Biochemist: The target is a YbjN domain-containing protein from Bacteroidota: MNLDAVSFLIEQSIAELGVDPGLCRSDKPGQWNITYKGSTVWIDAFNFPQNPDKYYFQVMSPLLRIPDRNQESFFKNCLEINHTMYGCAISVKADWTYVLSLREADNLDKSEIDATLDRVAFYSSDYHGKLTFKFEGSWDPKATDKPVNFN

The starting design is a 70-residue minibinder: SPFFFEDVLREVAEEVPEDEFFRRVRNLLSYLAEQGPRGAEDFAIVARFMAENFDGERVASFFRDFFASL

In silico complex, binder last:
Amino acid sequence: MNLDAVSFLIEQSIAELGVDPGLCRSDKPGQWNITYKGSTVWIDAFNFPQNPDKYYFQVMSPLLRIPDRNQESFFKNCLEINHTMYGCAISVKADWTYVLSLREADNLDKSEIDATLDRVAFYSSDYHGKLTFKFEGSWDPKATDKPVNFN
Amino acid sequence: SPFFFEDVLREVAEEVPEDEFFRRVRNLLSYLAEQGPRGAEDFAIVARFMAENFDGERVASFFRDFFASL
């Protein structure tokens, strides 16, 4: 499945959420940014230089900045949550944690895209509340609190 | 699931002083209220936990103040 084919399916799914896909596109081809179920959700369709005919489908949502204290307990809790999560996992990049789903775009259909968006958005919102409550007081005030899509 | 919501509430209630627990719960309930209907089930779980585990007059006063602040 090439970029145009997977992008068409992704934009159908975004449109069915009641959102204009054109307003969600990032400057980079194959990237969309939506707000869904109270979560920021980034959608990426991409390939690698070593195999440019093979596309991947990634959905991720920023979860929480890594706390300044109690990091061992925080990461252990994230790993315990990962043991129970369906179709996605909590991951770390730079200073942030994310709920992440990544798969090959081959044989991807619209129902799988819809389910992935629902799951990532739900877990991100749900565990944001629960982990913030459990680890409250573990963050120093920071001037820069926004996550960045590194794709 | 290692993150059954009542289990997390109980763990925190055992680890922190009651005043700190109530302060964290206020922040959590504010977050859940911002979710609208999506947060309603979790809001009810927290409210039931509070009613079952703390002084009834304190819990009533807390929720009265919380809803007045919305």
């Amino acid at each position: 499945m090439n970029l145009d084919a997977v992008s068409f399916l992704i934009e159908q799914s975004i449109a069915e959420l009641g959102v204009d896909p054109g307003l969600c596109r990032s400057d980079k081809p194959g990237q969309w940014n939506i707000t869904y179920k109270g979560s920021t959700v980034w959608i990426d369709a991409f390939n690698f230089p070593q195999n440019p005919d093979k596309y991947y489908f990634q959905v991720m949502s920023p979860l929480l900045r890594i706390p300044d204290r109690n990091q061992e307990s925080f990461f252990k809790n994230c790993l315990e949550i990962n043991h129970t999560m369906y179709g996605c996992a909590i991951s770390v990049k730079a200073d942030w944690t994310y709920v992440l789903s990544l798969r090959e775009a081959d044989n991807l259909d619209k129902s799988e895209i819809d389910a992935t968006l629902d799951r990532v958005a739900f877990y991100s919102s749900d565990y944001h509340g629960k982990l913030t409550f459990k680890f409250e007081g573990s963050w120093d005030p920071k001037a820069t609190d926004k996550p960045v899509n590194f794709n | 699931s290692p993150f059954f919501f009542e289990d997390v509430l109980r763990e925190v209630a055992e680890e922190v002083p009651e005043d700190e627990f109530f302060r964290r719960v206020r922040n959590l309930l504010s977050y859940l209220a911002e979710q609208g209907p999506r947060g309603a089930e979790d809001f009810a779980i927290v409210a039931r936990f509070m009613a079952e585990n703390f002084d009834g007059e304190r819990v009533a006063s807390f929720f009265r103040d919380f809803f007045a602040s919305l």

Where do the two meet?

Structural biologist: The structures and binding outcomes here are all computed, and none is measured. The site is a helical stretch of the target from Phe122 to Phe135, with Lys37, Gly38 and Glu136 in adjoining loops. The binder's first two helices surround target Phe133 with Val8, Leu9, Val12, Phe21, Arg24, Val25 and Leu28. Further along, binder Tyr31 and Gln35 hydrogen-bond to target Ser125, while binder Arg38 reaches target Lys37.

Biochemist: How does a candidate with F5Y and V25I compare with the start?

Structural biologist: Predicted binding is stronger, so both changes carry forward. In helix 1, binder Tyr5 lies against target Lys130 as the phenylalanine did, and in helix 2, Ile25 keeps valine's contact with target Phe133. The backbone of binder Phe3 gains a hydrogen bond to target Lys130, and binder Arg38 shifts its packing from target Lys37 to Phe122. Either the added hydroxyl or the larger aliphatic side chain could be responsible.

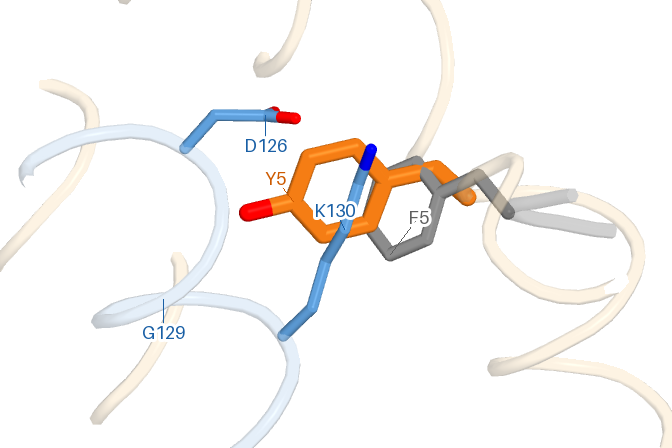
F5Y, with the old side chain in gray, the new one in orange, and target Asp126, Gly129 and Lys130 in blue. Each close-up shows one of several predicted models, with close polar atoms joined by dashes; the discussion ignores those that don't recur across predictions.

Biochemist: Building on that, what do F3W and R24H do?

Structural biologist: They are predicted to weaken binding greatly. Before, binder Phe3, in the opening loop, touches target Asn77, Ile81 and Tyr127, while Arg24, in helix 2, hydrogen-bonds to the target backbone at Phe133, Lys134 and Glu136. The candidate cannot be placed reliably. Histidine probably lacks arginine's reach, though the bulky tryptophan may also contribute.

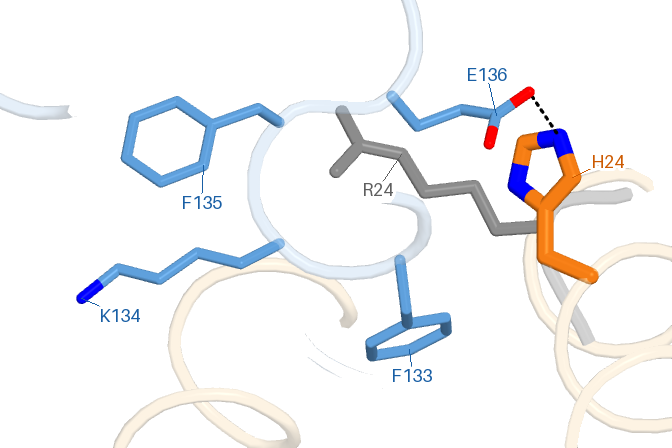
R24H beside target Phe133, Lys134, Phe135 and Glu136.

Biochemist: What about R24K with Q35Y?

Structural biologist: The calculation strongly disfavors them. Binder Lys24 still touches target Phe133 and forms a salt bridge with Glu136, but arginine's backbone hydrogen bonds disappear. Binder Tyr35, in helix 2, rests on target Gly38 and loses glutamine's bond to Ser125, and binder Phe3 sheds contacts too. Positive charge alone may not replace arginine's branched hydrogen-bond donor, although the paired change leaves that uncertain.

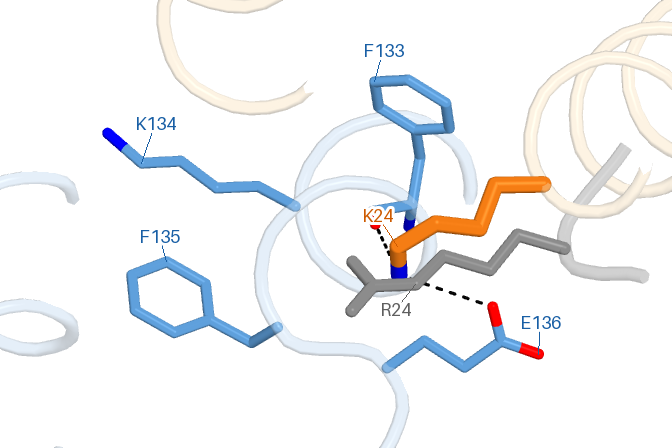
R24K with target residues Phe133 through Glu136.

Biochemist: And Y5Q together with R24V?

Structural biologist: Predicted binding is far weaker, and no dependable pose emerges. The binder gives up both the ring lying against target Lys130 and the arginine that bonds to the backbone around target Phe133. Valine's side chain cannot make such bonds, but either loss could matter.

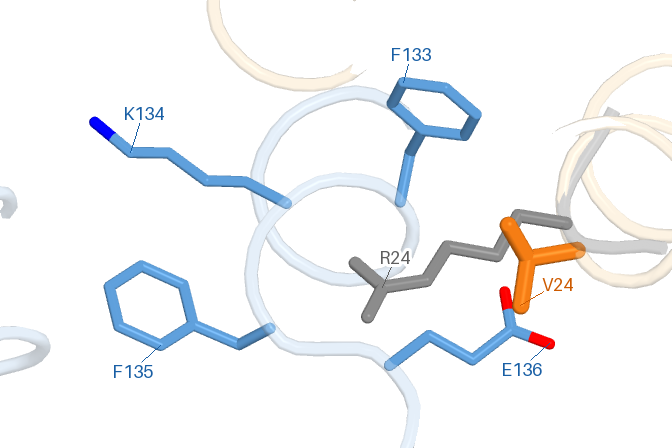
R24V laid onto the earlier design's pose, near target Phe133 through Glu136.

Biochemist: How does the candidate with R24D and I25F fare?

Structural biologist: It is heavily disfavored by the calculation. Both original residues touch target Phe133, and the new contacts are unknown because the placement is uncertain. Aspartate might repel target Glu136, and phenylalanine might crowd the space around Phe133.

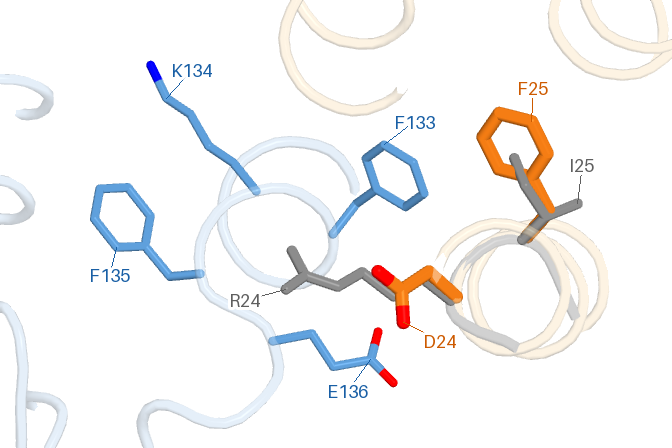
R24D and I25F superimposed on the earlier design's pose, with target Phe133 through Glu136.

Biochemist: What happens with Y31H and R38W?

Structural biologist: Predicted binding becomes much weaker. In helix 2, binder Tyr31 hydrogen-bonds to the side chain and backbone of target Ser125 and covers His128 and Gly129; histidine keeps only the His128 contact. In helix 3, binder Trp38 lies against target Lys37, whereas arginine lies against Phe122. Binder Arg24 also loses its bond to the backbone of target Glu136. The cost cannot be assigned to one change.

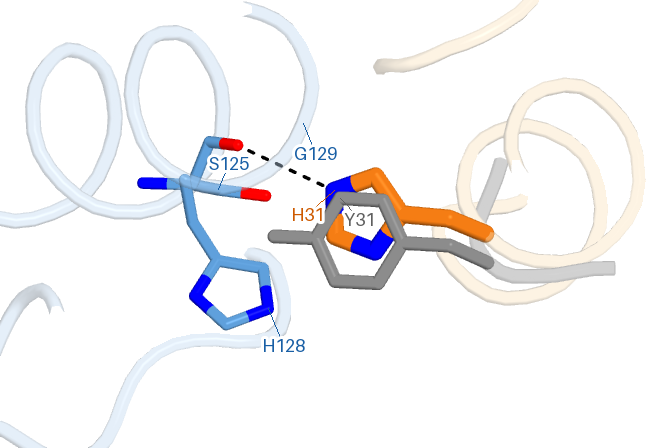
Y31H beside target Ser125, His128 and Gly129.

Biochemist: What do L9V and V12I do in helix 1?

Structural biologist: They are predicted to weaken binding. Both positions still touch target Phe133, and binder Ile12 keeps the contact with target Lys134. Binder Tyr5 even gains hydrogen bonds to the target backbone, while Arg24 loses its bond to target Glu136. These contacts give no clear explanation, though the exact shape around Phe133 may matter.

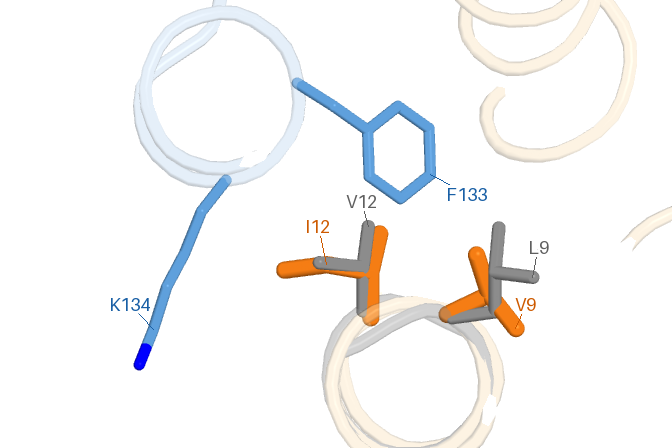
V12I and L9V with target Phe133 and Lys134.

Biochemist: What about Q35N alone?

Structural biologist: Predicted binding is far weaker. Binder Gln35 hydrogen-bonds to target Ser125, but asparagine, a methylene shorter, only grazes Ser125 and Gly38. A plausible reading is that a short polar side chain misses the bond and offers little nonpolar surface in exchange.

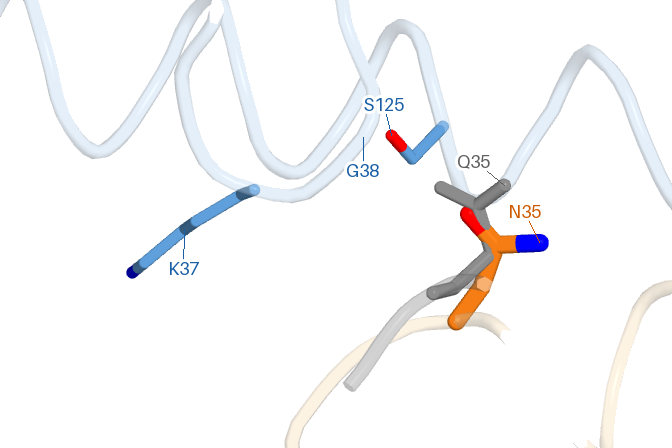
Q35N near target Lys37, Gly38 and Ser125.

Biochemist: And reversing a charge with R38E?

Structural biologist: That is strongly disfavored by the calculation. Binder Arg38 leans on target Phe122, whereas glutamate sits against target Lys37. Arginine's flat, positive end suits an aromatic neighbor, and losing that may hurt. Another acid may also be unwelcome where binder Asp42 lies near target Asp126.

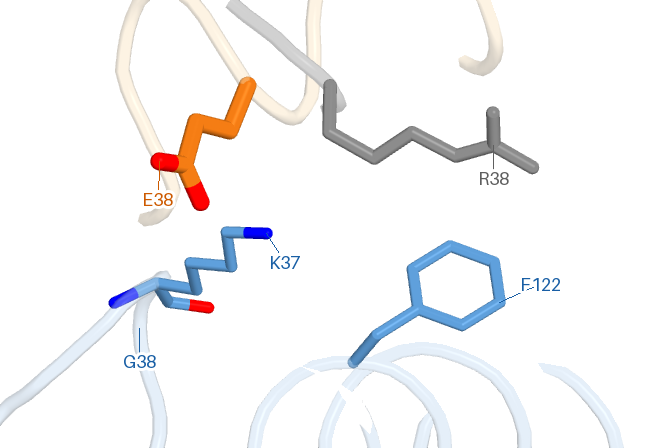
R38E with target Lys37, Gly38 and Phe122.

Biochemist: How does Y31I compare with the best design so far?

Structural biologist: It is predicted to weaken binding. Binder Ile31 scarcely reaches target Ser125 and Gly129, and tyrosine's hydrogen bonds are gone. Binder Arg24 gains a salt bridge with target Glu136, but binder Phe3, Arg24 and Asn27 all lose hydrogen bonding. The position seems to suit a long aromatic side chain with a polar tip.

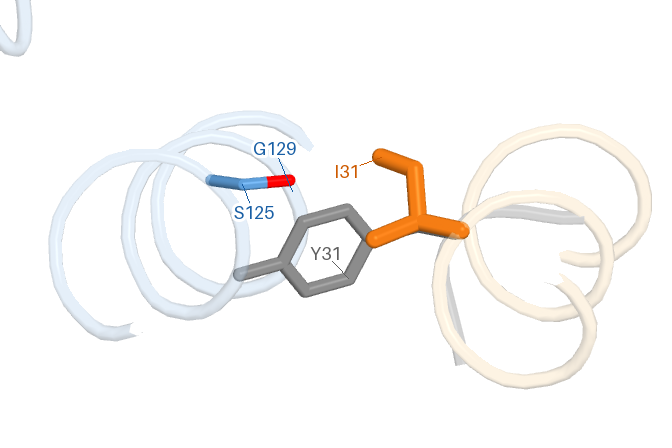
Y31I with the old binder laid onto the new pose, beside target Ser125 and Gly129.

Biochemist: What comes of pairing R24S with I25M?

Structural biologist: Predicted binding is much weaker. Binder Arg24 and Ile25 both rest against target Phe133, but with serine and methionine the pose is too uncertain to read. Serine is probably too short to reach the target backbone as arginine does. That fits the other replacements of Arg24, although each comes with a second change.

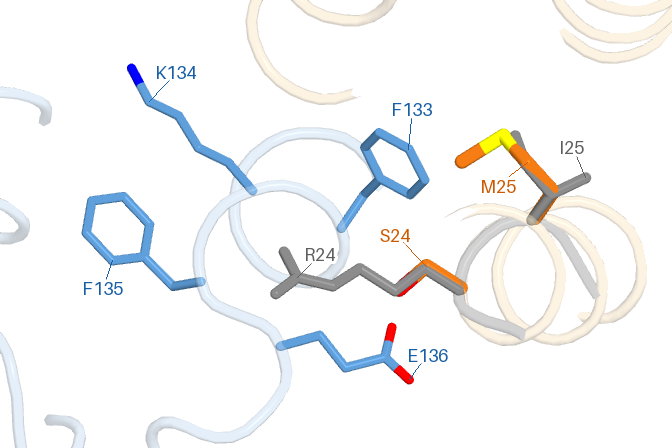
R24S and I25M laid onto the earlier design's pose, with target Phe133 through Glu136.

Biochemist: What does F4R do in the opening loop?

Structural biologist: It is predicted to strengthen binding, and joins F5Y and V25I in the best design so far. Both phenylalanine and arginine merely brush target Lys130, so the contacts do not explain the gain. Removing a hydrophobic ring that has little to do at the interface may help.

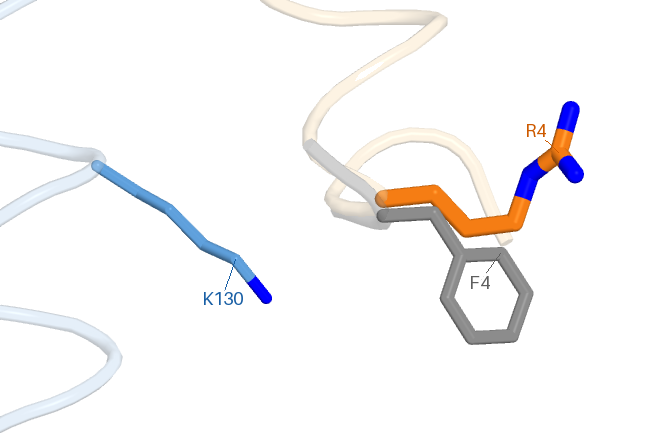
F4R beside target Lys130.

Biochemist: From there, how does R4G with Q35L fare?

Structural biologist: The pair is favored by the calculation, and both changes carry forward. Binder Gly4, like arginine, hardly meets target Lys130. In the Arg4 design, binder Gln35 only skims target Lys37, Gly38 and Ser125, whereas leucine settles against Gly38. Binder Tyr5, Val8 and Arg38 gain contacts with target Gly129, Lys130 and Lys37, respectively, while binder Phe3 leaves target Asn77. A nonpolar side chain may fit well against the exposed backbone of target Gly38, but the two changes cannot be separated.

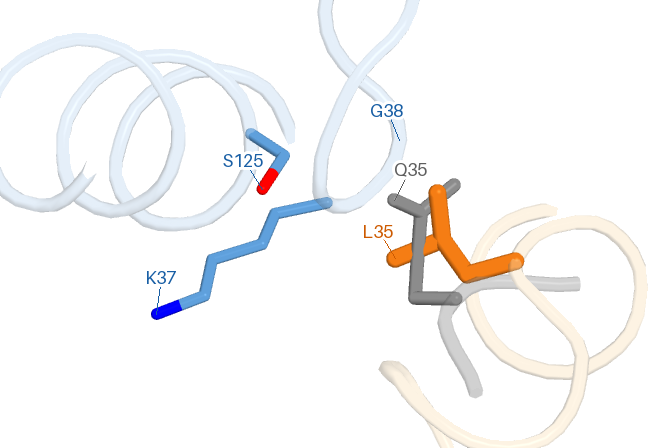
Q35L with target Lys37, Gly38 and Ser125.

Biochemist: What about L9V together with V12F?

Structural biologist: They are predicted to weaken binding sharply. Binder Leu9 and Val12 both touch target Phe133, and Val12 also meets target Lys134; the candidate has no trustworthy placement. Shrinking one side chain and enlarging its neighbor may spoil the fit around Phe133. Both candidates that alter position 12 include L9V, so neither position alone can take the blame.

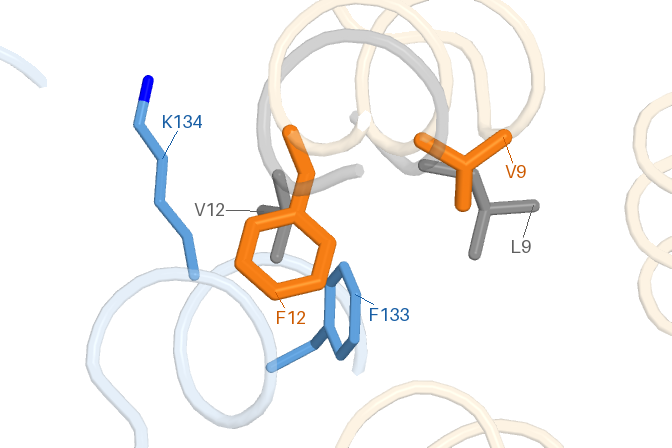
V12F and L9V beside target Phe133 and Lys134.

Biochemist: And P2D with I25V?

Structural biologist: Predicted binding is about the same, so the best design so far keeps Pro2 and Ile25. Neither proline nor aspartate in the binder's opening loop makes a lasting contact with the target, and valine touches target Phe133 just as isoleucine does. Either branched aliphatic side chain seems acceptable at position 25, unless the two changes offset each other.

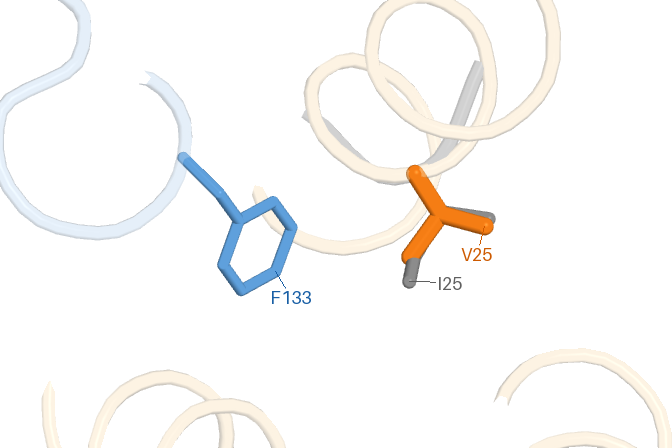
I25V next to target Phe133.

Biochemist: How does L35M compare?

Structural biologist: It leaves predicted binding essentially unchanged, and leucine stays. Binder Met35 lies against target Gly38 as leucine does, while binder Val8 loses its contact with target Phe133. This suggests that either nonpolar side chain can cover that part of the target's loop.

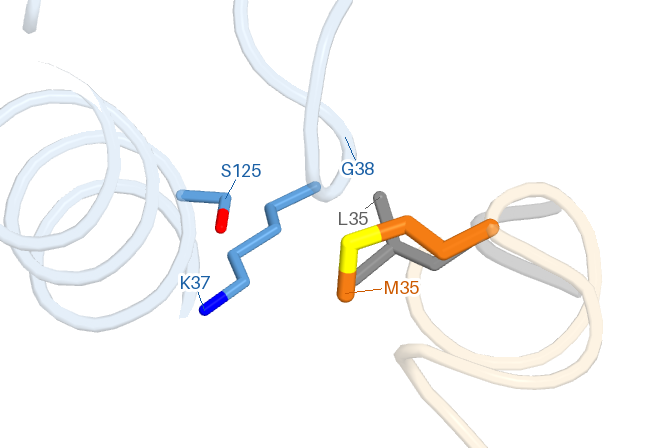
L35M near target Lys37, Gly38 and Ser125.

Biochemist: Which design ranks highest overall?

Structural biologist: The one carrying F4G, F5Y, V25I and Q35L relative to the start. Its predicted binding is far stronger than the starting design's, and its interface is modelled with confidence. Its sequence is: SPFGYEDVLREVAEEVPEDEFFRRIRNLLSYLAELGPRGAEDFAIVARFMAENFDGERVASFFRDFFASL

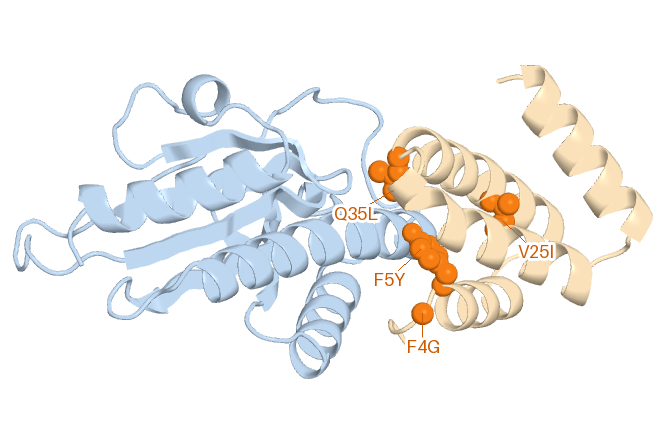
The whole final complex, with the target in pale blue, the binder in pale orange, and the side chains that differ from the start as orange spheres.

Biochemist: So what does this target want from a binder?

Structural biologist: The predictions favor a closely fitted nonpolar pocket around target Phe133, built from binder Val8, Leu9, Val12, Phe21, Leu28 and isoleucine or valine at position 25. Beside it, they favor arginine at binder position 24, which can hydrogen-bond to the target backbone at Phe133 and Lys134. Every candidate lacking it is strongly disfavored, even the one with lysine, though none changes it alone.

At the other end of the site, they favor binder Tyr31, whose ring covers target His128 and Gly129 while it bonds to Ser125, along with leucine or methionine at binder position 35 against target Gly38, and binder Arg38 against target Phe122. Binder Tyr5 suits the surface of target Gly129 and Lys130, while binder position 4 makes little contact and needs no aromatic ring.

The calculation argues against asparagine at binder position 35, glutamate at 38 and isoleucine at 31, each of which weakens predicted binding on its own. It also argues against replacing Arg24, and against reshaping the pocket with a smaller residue at 9 and a larger one at 12.